# Replacements in a minibinder against a DUF424 family protein

The target was a DUF424 family protein from a Candidatus Woesearchaeota archaeon.

Target sequence: MFYYKIHESHAGYLIAACDKSICGKTLKSKGLEFHVNPRFYKDKTASPTQMKKLLQIASSANLIGKDVVQLAVDLGLIDKENVIKIQGIPHAQVVVVQL

Starting binder sequence: GKIRVHFNLISQQKFKKEIKKSLSKEELEELDKIFKKYDPSDPFFSYHLLIKYALSNIPFGEDDPLSEEIKKKIREAIKNSGGFKIEEI

Computed backbone of the complex, before any changes:
Amino acid sequence: MFYYKIHESHAGYLIAACDKSICGKTLKSKGLEFHVNPRFYKDKTASPTQMKKLLQIASSANLIGKDVVQLAVDLGLIDKENVIKIQGIPHAQVVVVQL
Amino acid sequence: GKIRVHFNLISQQKFKKEIKKSLSKEELEELDKIFKKYDPSDPFFSYHLLIKYALSNIPFGEDDPLSEEIKKKIREAIKNSGGFKIEEI
């Protein structure tokens, strides 16, 4: 299960999504600190099936968590070579741009 | 066509370093004001907007907060940072 929040603008919208279990935590690694901020990630919940649909229609994504990042990799939205780990937790971002 | 731009927290740190070389203090303050207007209080959203406005060929008209001069500097900073992967889709 996941938390997510939609952030809208004139340029499209961003889905911020995280694994439910890590929301509100601050993750620390050498040279990196990442707060899984509920204000940014927590608005609604989603099942894996619902999250797949949301990720496919969003023009941008900011993802933190083992399960949500793996889901996006499986969908081909995130290249696993661009995933970093913060305290062992996967993180990746993507934006689609019209040329 | 479309591109997919992949990035992460490390990319953002590298980009910050590059953009500070290119923009004046006044231009950086203006960017901060503009994106705080559109960012619902989180800097992660600002990076997505910067990338969309700077790399898109779609005209945003009056809703576009960035001049072409600033967009060129942002595009160069993205390229020079080395932290972003661009995928054609």

All structures and changes in binding described here were computed, not measured.

## Step 1: I3V+S41T+H48I

According to the prediction, the I3V+S41T+H48I variant bound worse than the starting binder, which remained the working design. In the binder's third helix, His48 had hydrogen-bonded to target Ser60 and Gln93, which an isoleucine side chain cannot do. Binder loop residue Thr41 lost the serine's bond to target Arg39, while Val3 preserved its predecessor's strand contacts. The missing polar bonds were a plausible cause, though no replacement was isolated.

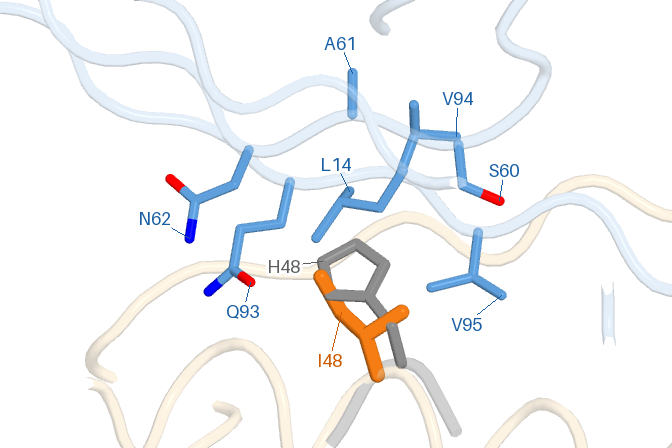
H48I, with the old side chain in gray, the new one in orange, and target residues including Leu14, Ser60 and Gln93 in blue. Dashes in these pictures mark polar contacts in a single prediction; a bond that most other predictions lack is treated as absent in the text.

## Step 2: H6D+F7Y+F45R

The H6D+F7Y+F45R variant was predicted to lose a great deal of affinity. On the binder's first strand, Asp6 bonded to the backbone of target Asp79 but left target Ile78, and Tyr7 added a bond to target Gln93. In the binder's third helix, Arg45 gave up the phenylalanine's contact with target Leu14. Either neighboring acids or lost aromatic packing could have been costly.

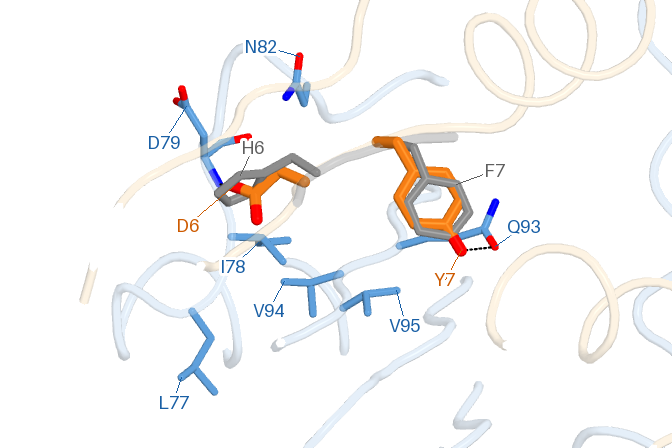
H6D and F7Y beside target Ile78, Asp79, Asn82 and Gln93.

## Step 3: S56Y+N57I+I58L

With S56Y+N57I+I58L, binding was expected to be poorer. This binder loop had held target Gln98 through hydrogen bonds from Ser56 and the Asn57 backbone, with Ile58 resting alongside. All these interactions disappeared, and Tyr56 lay against target Val97 and Gln98 instead. Added bulk apparently did not make up for them.

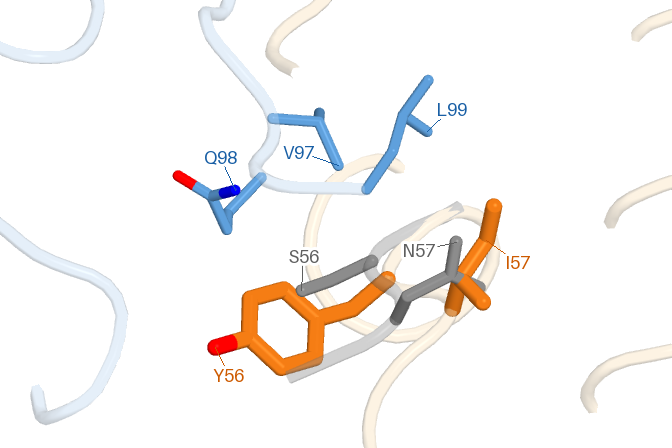
S56Y and N57I with target Val97, Gln98 and Leu99.

## Step 4: S56L

Against the working design, S56L was predicted to give a poorer binder. Leucine reached target Val97 but could not reproduce the serine's hydrogen bond to the target Gln98 backbone, and binder Asn57 and Ile58 lost their packing. As in step 3, a large side chain here seemed to unsettle the loop.

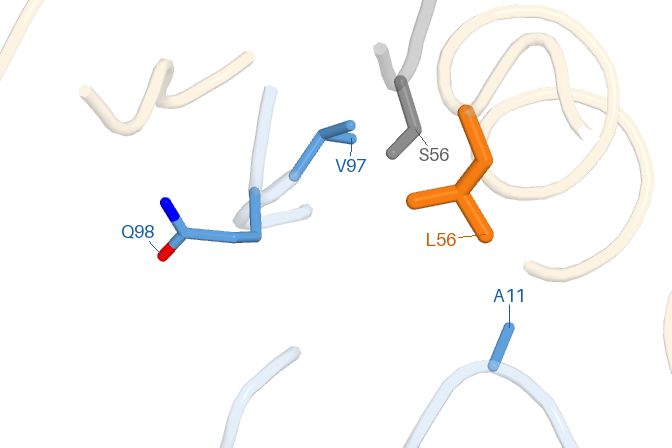
S56L with target Ala11, Val97 and Gln98.

## Step 5: I3F

In mutant I3F, modelled binding was essentially preserved, and the replacement was not adopted. This position on the binder's first strand kept its backbone pairing with target Val97 and its contact with target Leu99, although packing against Val97 lapsed. Strand pairing uses the main chain, which may explain the tolerance.

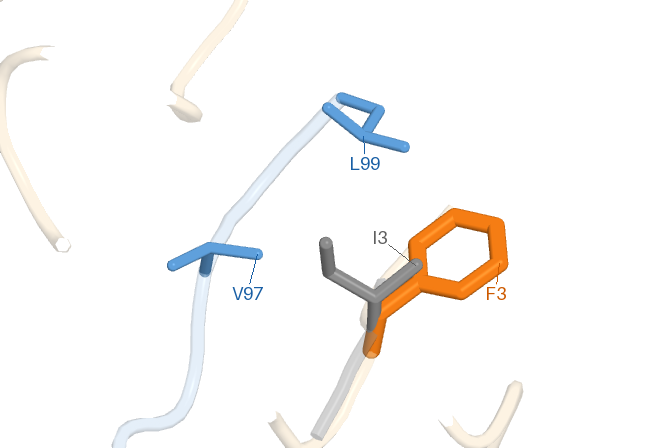
I3F next to target Val97 and Leu99.

## Step 6: N57Y

All told, the N57Y variant was computed to bind about as well as the working design, which stayed unchanged. In the binder loop, tyrosine retained both the backbone bond to target Gln98 and the contact with target Leu99. Neither appeared to need the asparagine's side-chain amide.

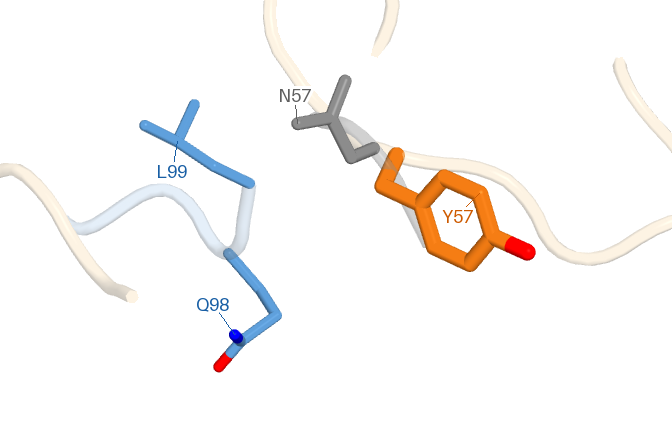
N57Y next to target Gln98 and Leu99.

## Step 7: D64F

According to the prediction, the D64F variant bound better, and it became the working design. Neither aspartate nor phenylalanine at this binder loop position made lasting contact with the target. Elsewhere, binder Phe45 gained contact with target Glu8, while binder His48, Lys52 and Asn57 each lost some packing. These shifts did not explain the improvement.

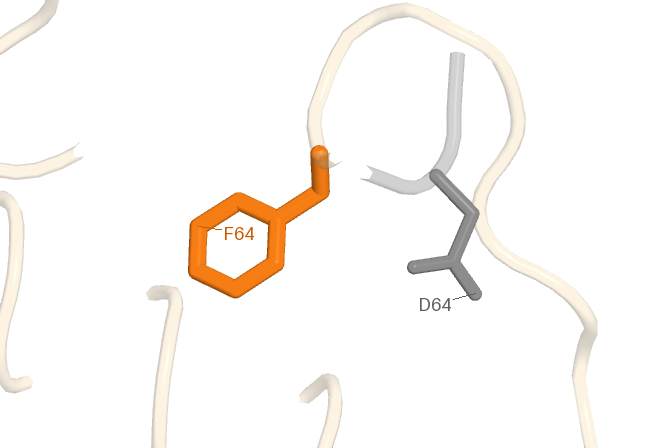
D64F, with the old binder laid onto the new pose and no target residue near enough to draw.

## Step 8: H6N

The H6N variant was expected to keep roughly the affinity of the working design and was not carried forward. On the binder's first strand, asparagine stayed against target Ile78 and Asn82, maintained the bond to the target Asp79 backbone, and added another to that of Leu77. A neutral amide seemed an adequate substitute for histidine.

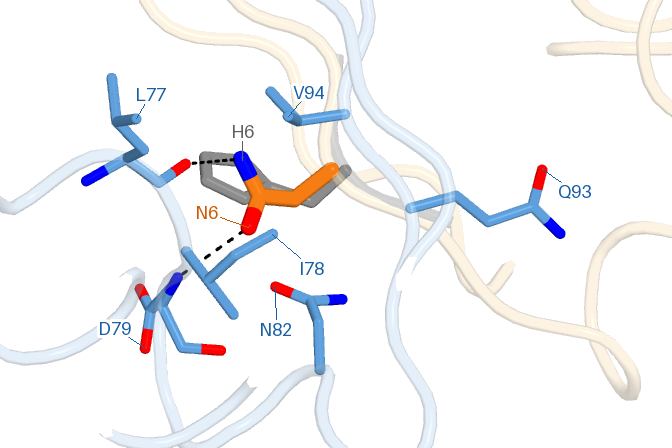
H6N with target Leu77, Ile78, Asp79 and Asn82.

## Step 9: L49P

With L49P, binding was predicted to be poorer. Leu49, in the binder's third helix, had covered target Ala11 and Gly12, whereas proline made no persistent contact. Proline also lacks the amide hydrogen used in helical bonding, so distortion may have compounded the lost packing.

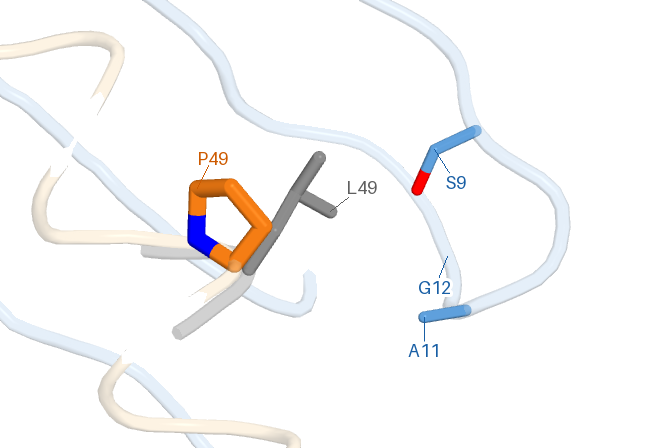
L49P opposite target Ser9, Ala11 and Gly12.

## Step 10: H6N+L9A+F44R

Against the working design, H6N+L9A+F44R was predicted to give a better binder, and all three replacements joined D64F. In the binder's first helix, Ala9 still touched target Leu32 and Phe34, and its backbone bonded to target His91. In the third helix, binder Arg44 left target Phe34, stayed against Phe40 and bonded to the target His35 backbone. Arginine can supply both nonpolar surface and hydrogen-bond donors, which may suit this site. Binder Asn6 kept the bond to target Asp79. Since H6N alone had been neutral, the gain probably required at least one of the other replacements.

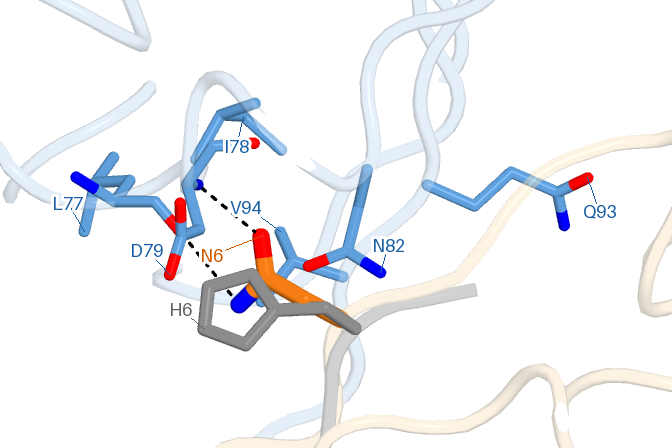
H6N among target Ile78, Asp79, Asn82 and Val94.

## Step 11: I10L+Q12E+F45V

In mutant I10L+Q12E+F45V, computed binding was diminished. Binder Phe45 had spread across target His7, Glu8, Ser9, Gly12, Tyr13 and Leu14, whereas valine reached only target His7 and Phe40. In the binder's first helix, Leu10 merely grazed the target and Glu12 bonded to target Gln93. Losing the broad ring was the likeliest cause, though it was not tested alone.

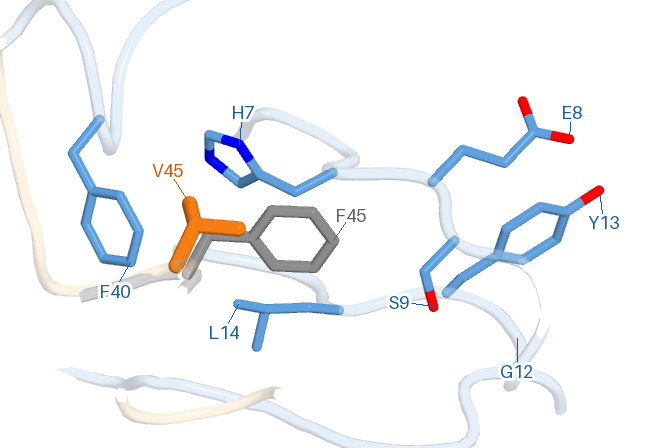
F45V with target His7, Ser9, Leu14 and Phe40.

## Step 12: I3L+I10L+Y38N

Overall, the I3L+I10L+Y38N variant was modelled as binding much like the working design, which was retained. Binder Leu3 kept the backbone pairing with target Val97, and binder Leu10 stayed against target Ile84. In the binder's second helix, Asn38 lost the tyrosine's contact with target Ser9, which therefore appeared dispensable.

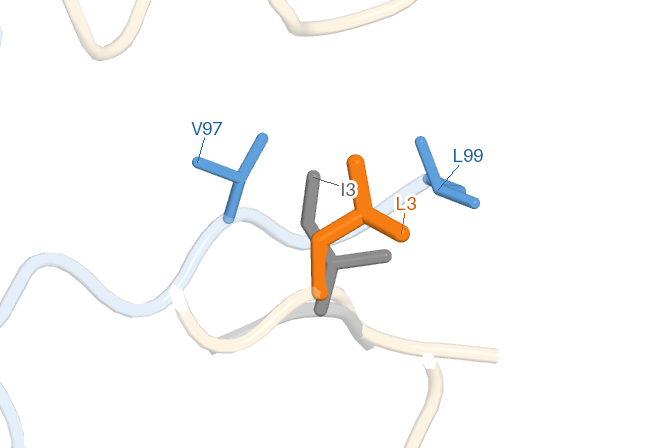
I3L beside target Val97 and Leu99.

## Step 13: I10L

According to the prediction, I10L alone made no appreciable difference to binding, and it was not adopted. Binder Ile10 had rested on target Ile84, while leucine only brushed that residue and target Leu32. Nothing else shifted, suggesting that close packing here contributed little.

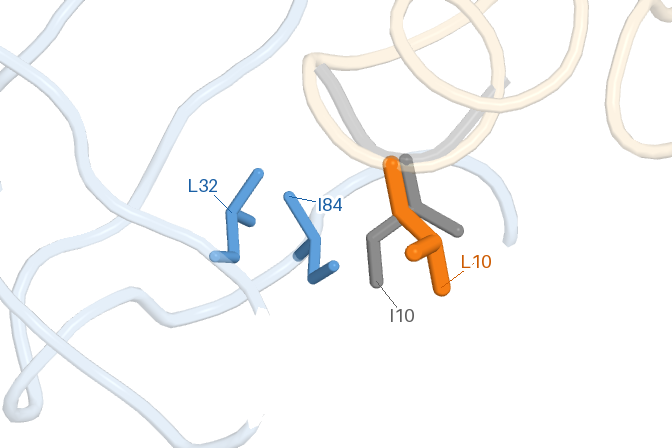
I10L with target Leu32 and Ile84.

## Step 14: I10L+F45V+F60L

The I10L+F45V+F60L variant was predicted to lose affinity. Binder Val45 retained only target His7 from the surface that phenylalanine had covered. Binder loop position 60 made no stable contact before or after, and I10L alone had been neutral. Suspicion again fell on the missing ring at position 45.

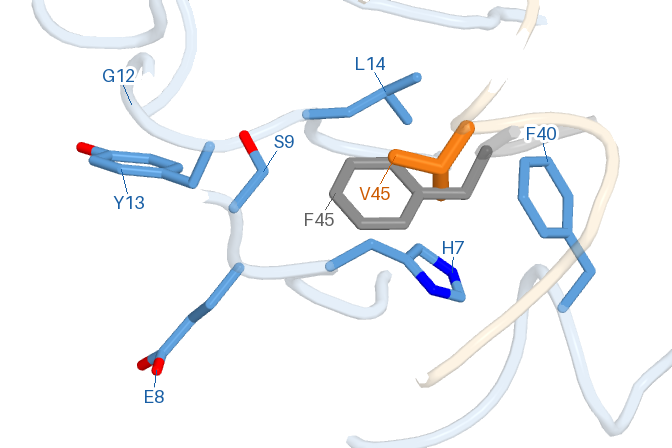
F45V facing target His7, Glu8, Tyr13 and Leu14.

## Step 15: I3L+N8K+K52A

With I3L+N8K+K52A, binding was expected to be far poorer. Asn8, just after the binder's first strand, had bonded to the target Asn82 backbone and touched Ile84; lysine simply lay against Asn82. In the binder's third helix, Ala52 lost the lysine's bond to the target Ala11 backbone. Binder Ala9 also lost its contacts. As I3L had been tolerated in step 12, the other replacements were the likelier causes, but their shares could not be separated.

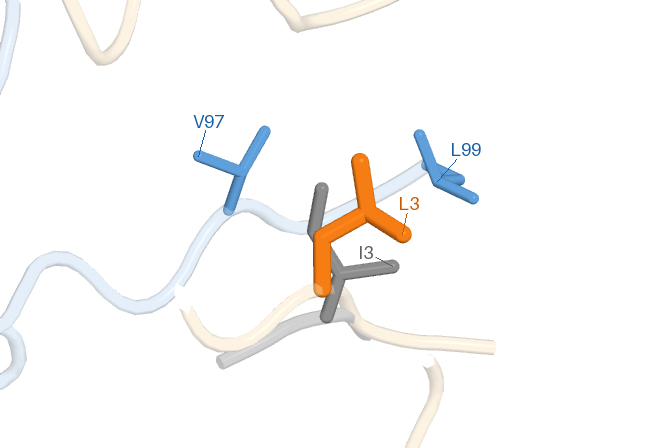
I3L with target Val97 and Leu99.

## Step 16: I3S+Y38N+K52S

Against the working design, I3S+Y38N+K52S was predicted to give a poorer binder. Binder Ser3 preserved the strand pairing but not the packing with target Val97, and binder Asn38 left target Ser9. The short serine at binder position 52 did not reach target Ala11. The parallel with step 15 suggested a role for lysine's long reach, although a polar residue at position 3 may also have hurt.

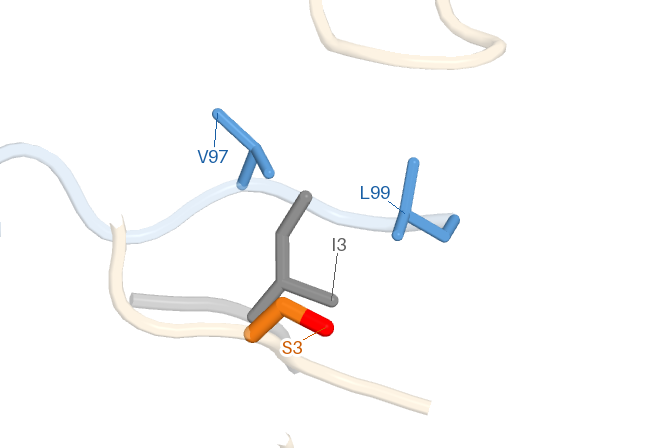
I3S beside target Val97 and Leu99.

## Step 17: L49N

In mutant L49N, predicted binding was reduced. Asparagine gave up the leucine's packing against target Ala11 and Gly12 and only skimmed target Ser9. Together with the proline result, this suggested that these small target residues were best covered by a sizeable nonpolar side chain from the binder's third helix.

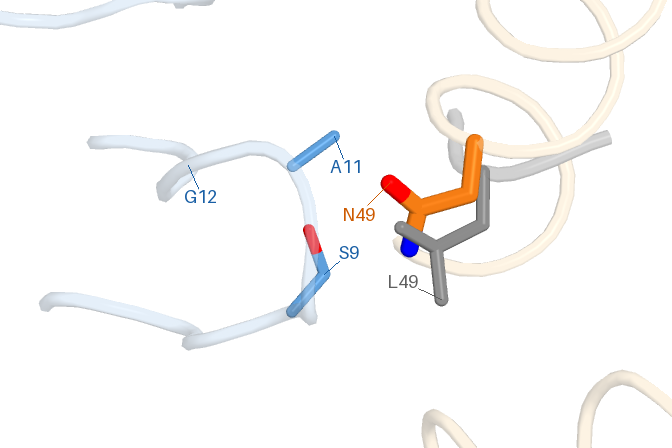
L49N opposite target Ser9, Ala11 and Gly12.

## Step 18: N6H+Y38S+R44N

All told, the N6H+Y38S+R44N variant was computed to bind more weakly. Binder Asn44 still touched target Phe40 but lost the arginine's bond to the target His35 backbone. Binder His6 lacked the bond to target Asp79, and binder Ser38 left target Ser9. Earlier tolerance at binder positions 6 and 38 pointed tentatively to R44N, although binder Lys52 also lost its bond to target Ala11.

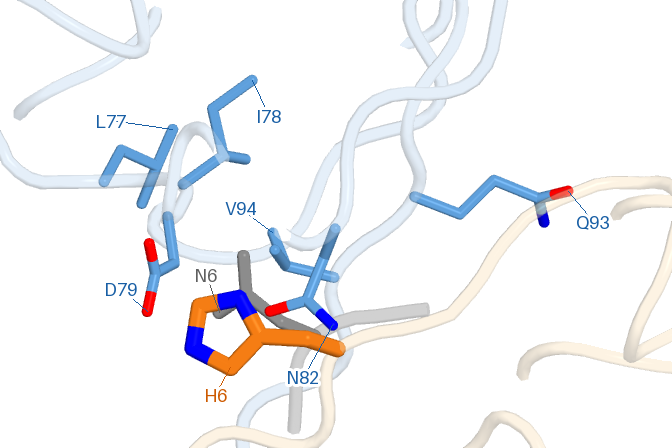
N6H with target Ile78, Asp79 and Asn82.

## The final design: H6N+L9A+F44R+D64F

The best design overall emerged at step 10 and carried H6N+L9A+F44R+D64F. It was predicted to bind better than the starting binder, and its interface was modelled with confidence.

Final binder sequence: GKIRVNFNAISQQKFKKEIKKSLSKEELEELDKIFKKYDPSDPRFSYHLLIKYALSNIPFGEDFPLSEEIKKKIREAIKNSGGFKIEEI

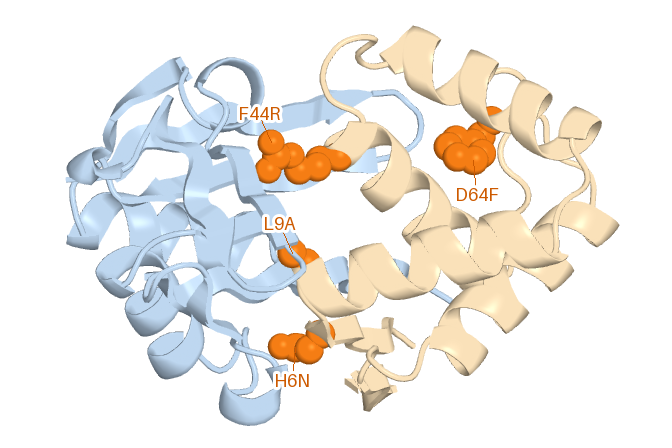
The final complex, with the target in pale blue, the binder in pale orange, and the side chains changed by H6N+L9A+F44R+D64F as orange spheres.

## What the target wanted from a binder

The predictions favored a binder strand whose backbone, at positions 3, 5 and 7, paired with target Val97, Val95 and Gln93. Binder position 3 accepted several large nonpolar side chains, and position 6 took histidine or asparagine. Positions 10, 38 and 57 also tolerated some change.

In the binder's third helix, the predictions favored phenylalanine at 45 and leucine at 49, covering the target between His7 and Leu14. They also favored side chains able to hydrogen-bond to the target backbone: binder Asn8, Arg44, His48 and Lys52. Support for these polar residues, for Phe45 and for the small Ala9 came only from combined replacements. Binder Phe64 helped on its own, for reasons the contacts left unclear.

The predictions disfavored proline or asparagine at binder position 49 and bulky residues at 56. Less certainly, they argued against removing the ring at 45 or shortening the side chains at 44 and 52. The largest predicted losses came from H6D+F7Y+F45R, which put an acid beside target Asp79 and removed that ring, and from I3L+N8K+K52A, which broke bonds to the target backbone at separate sites.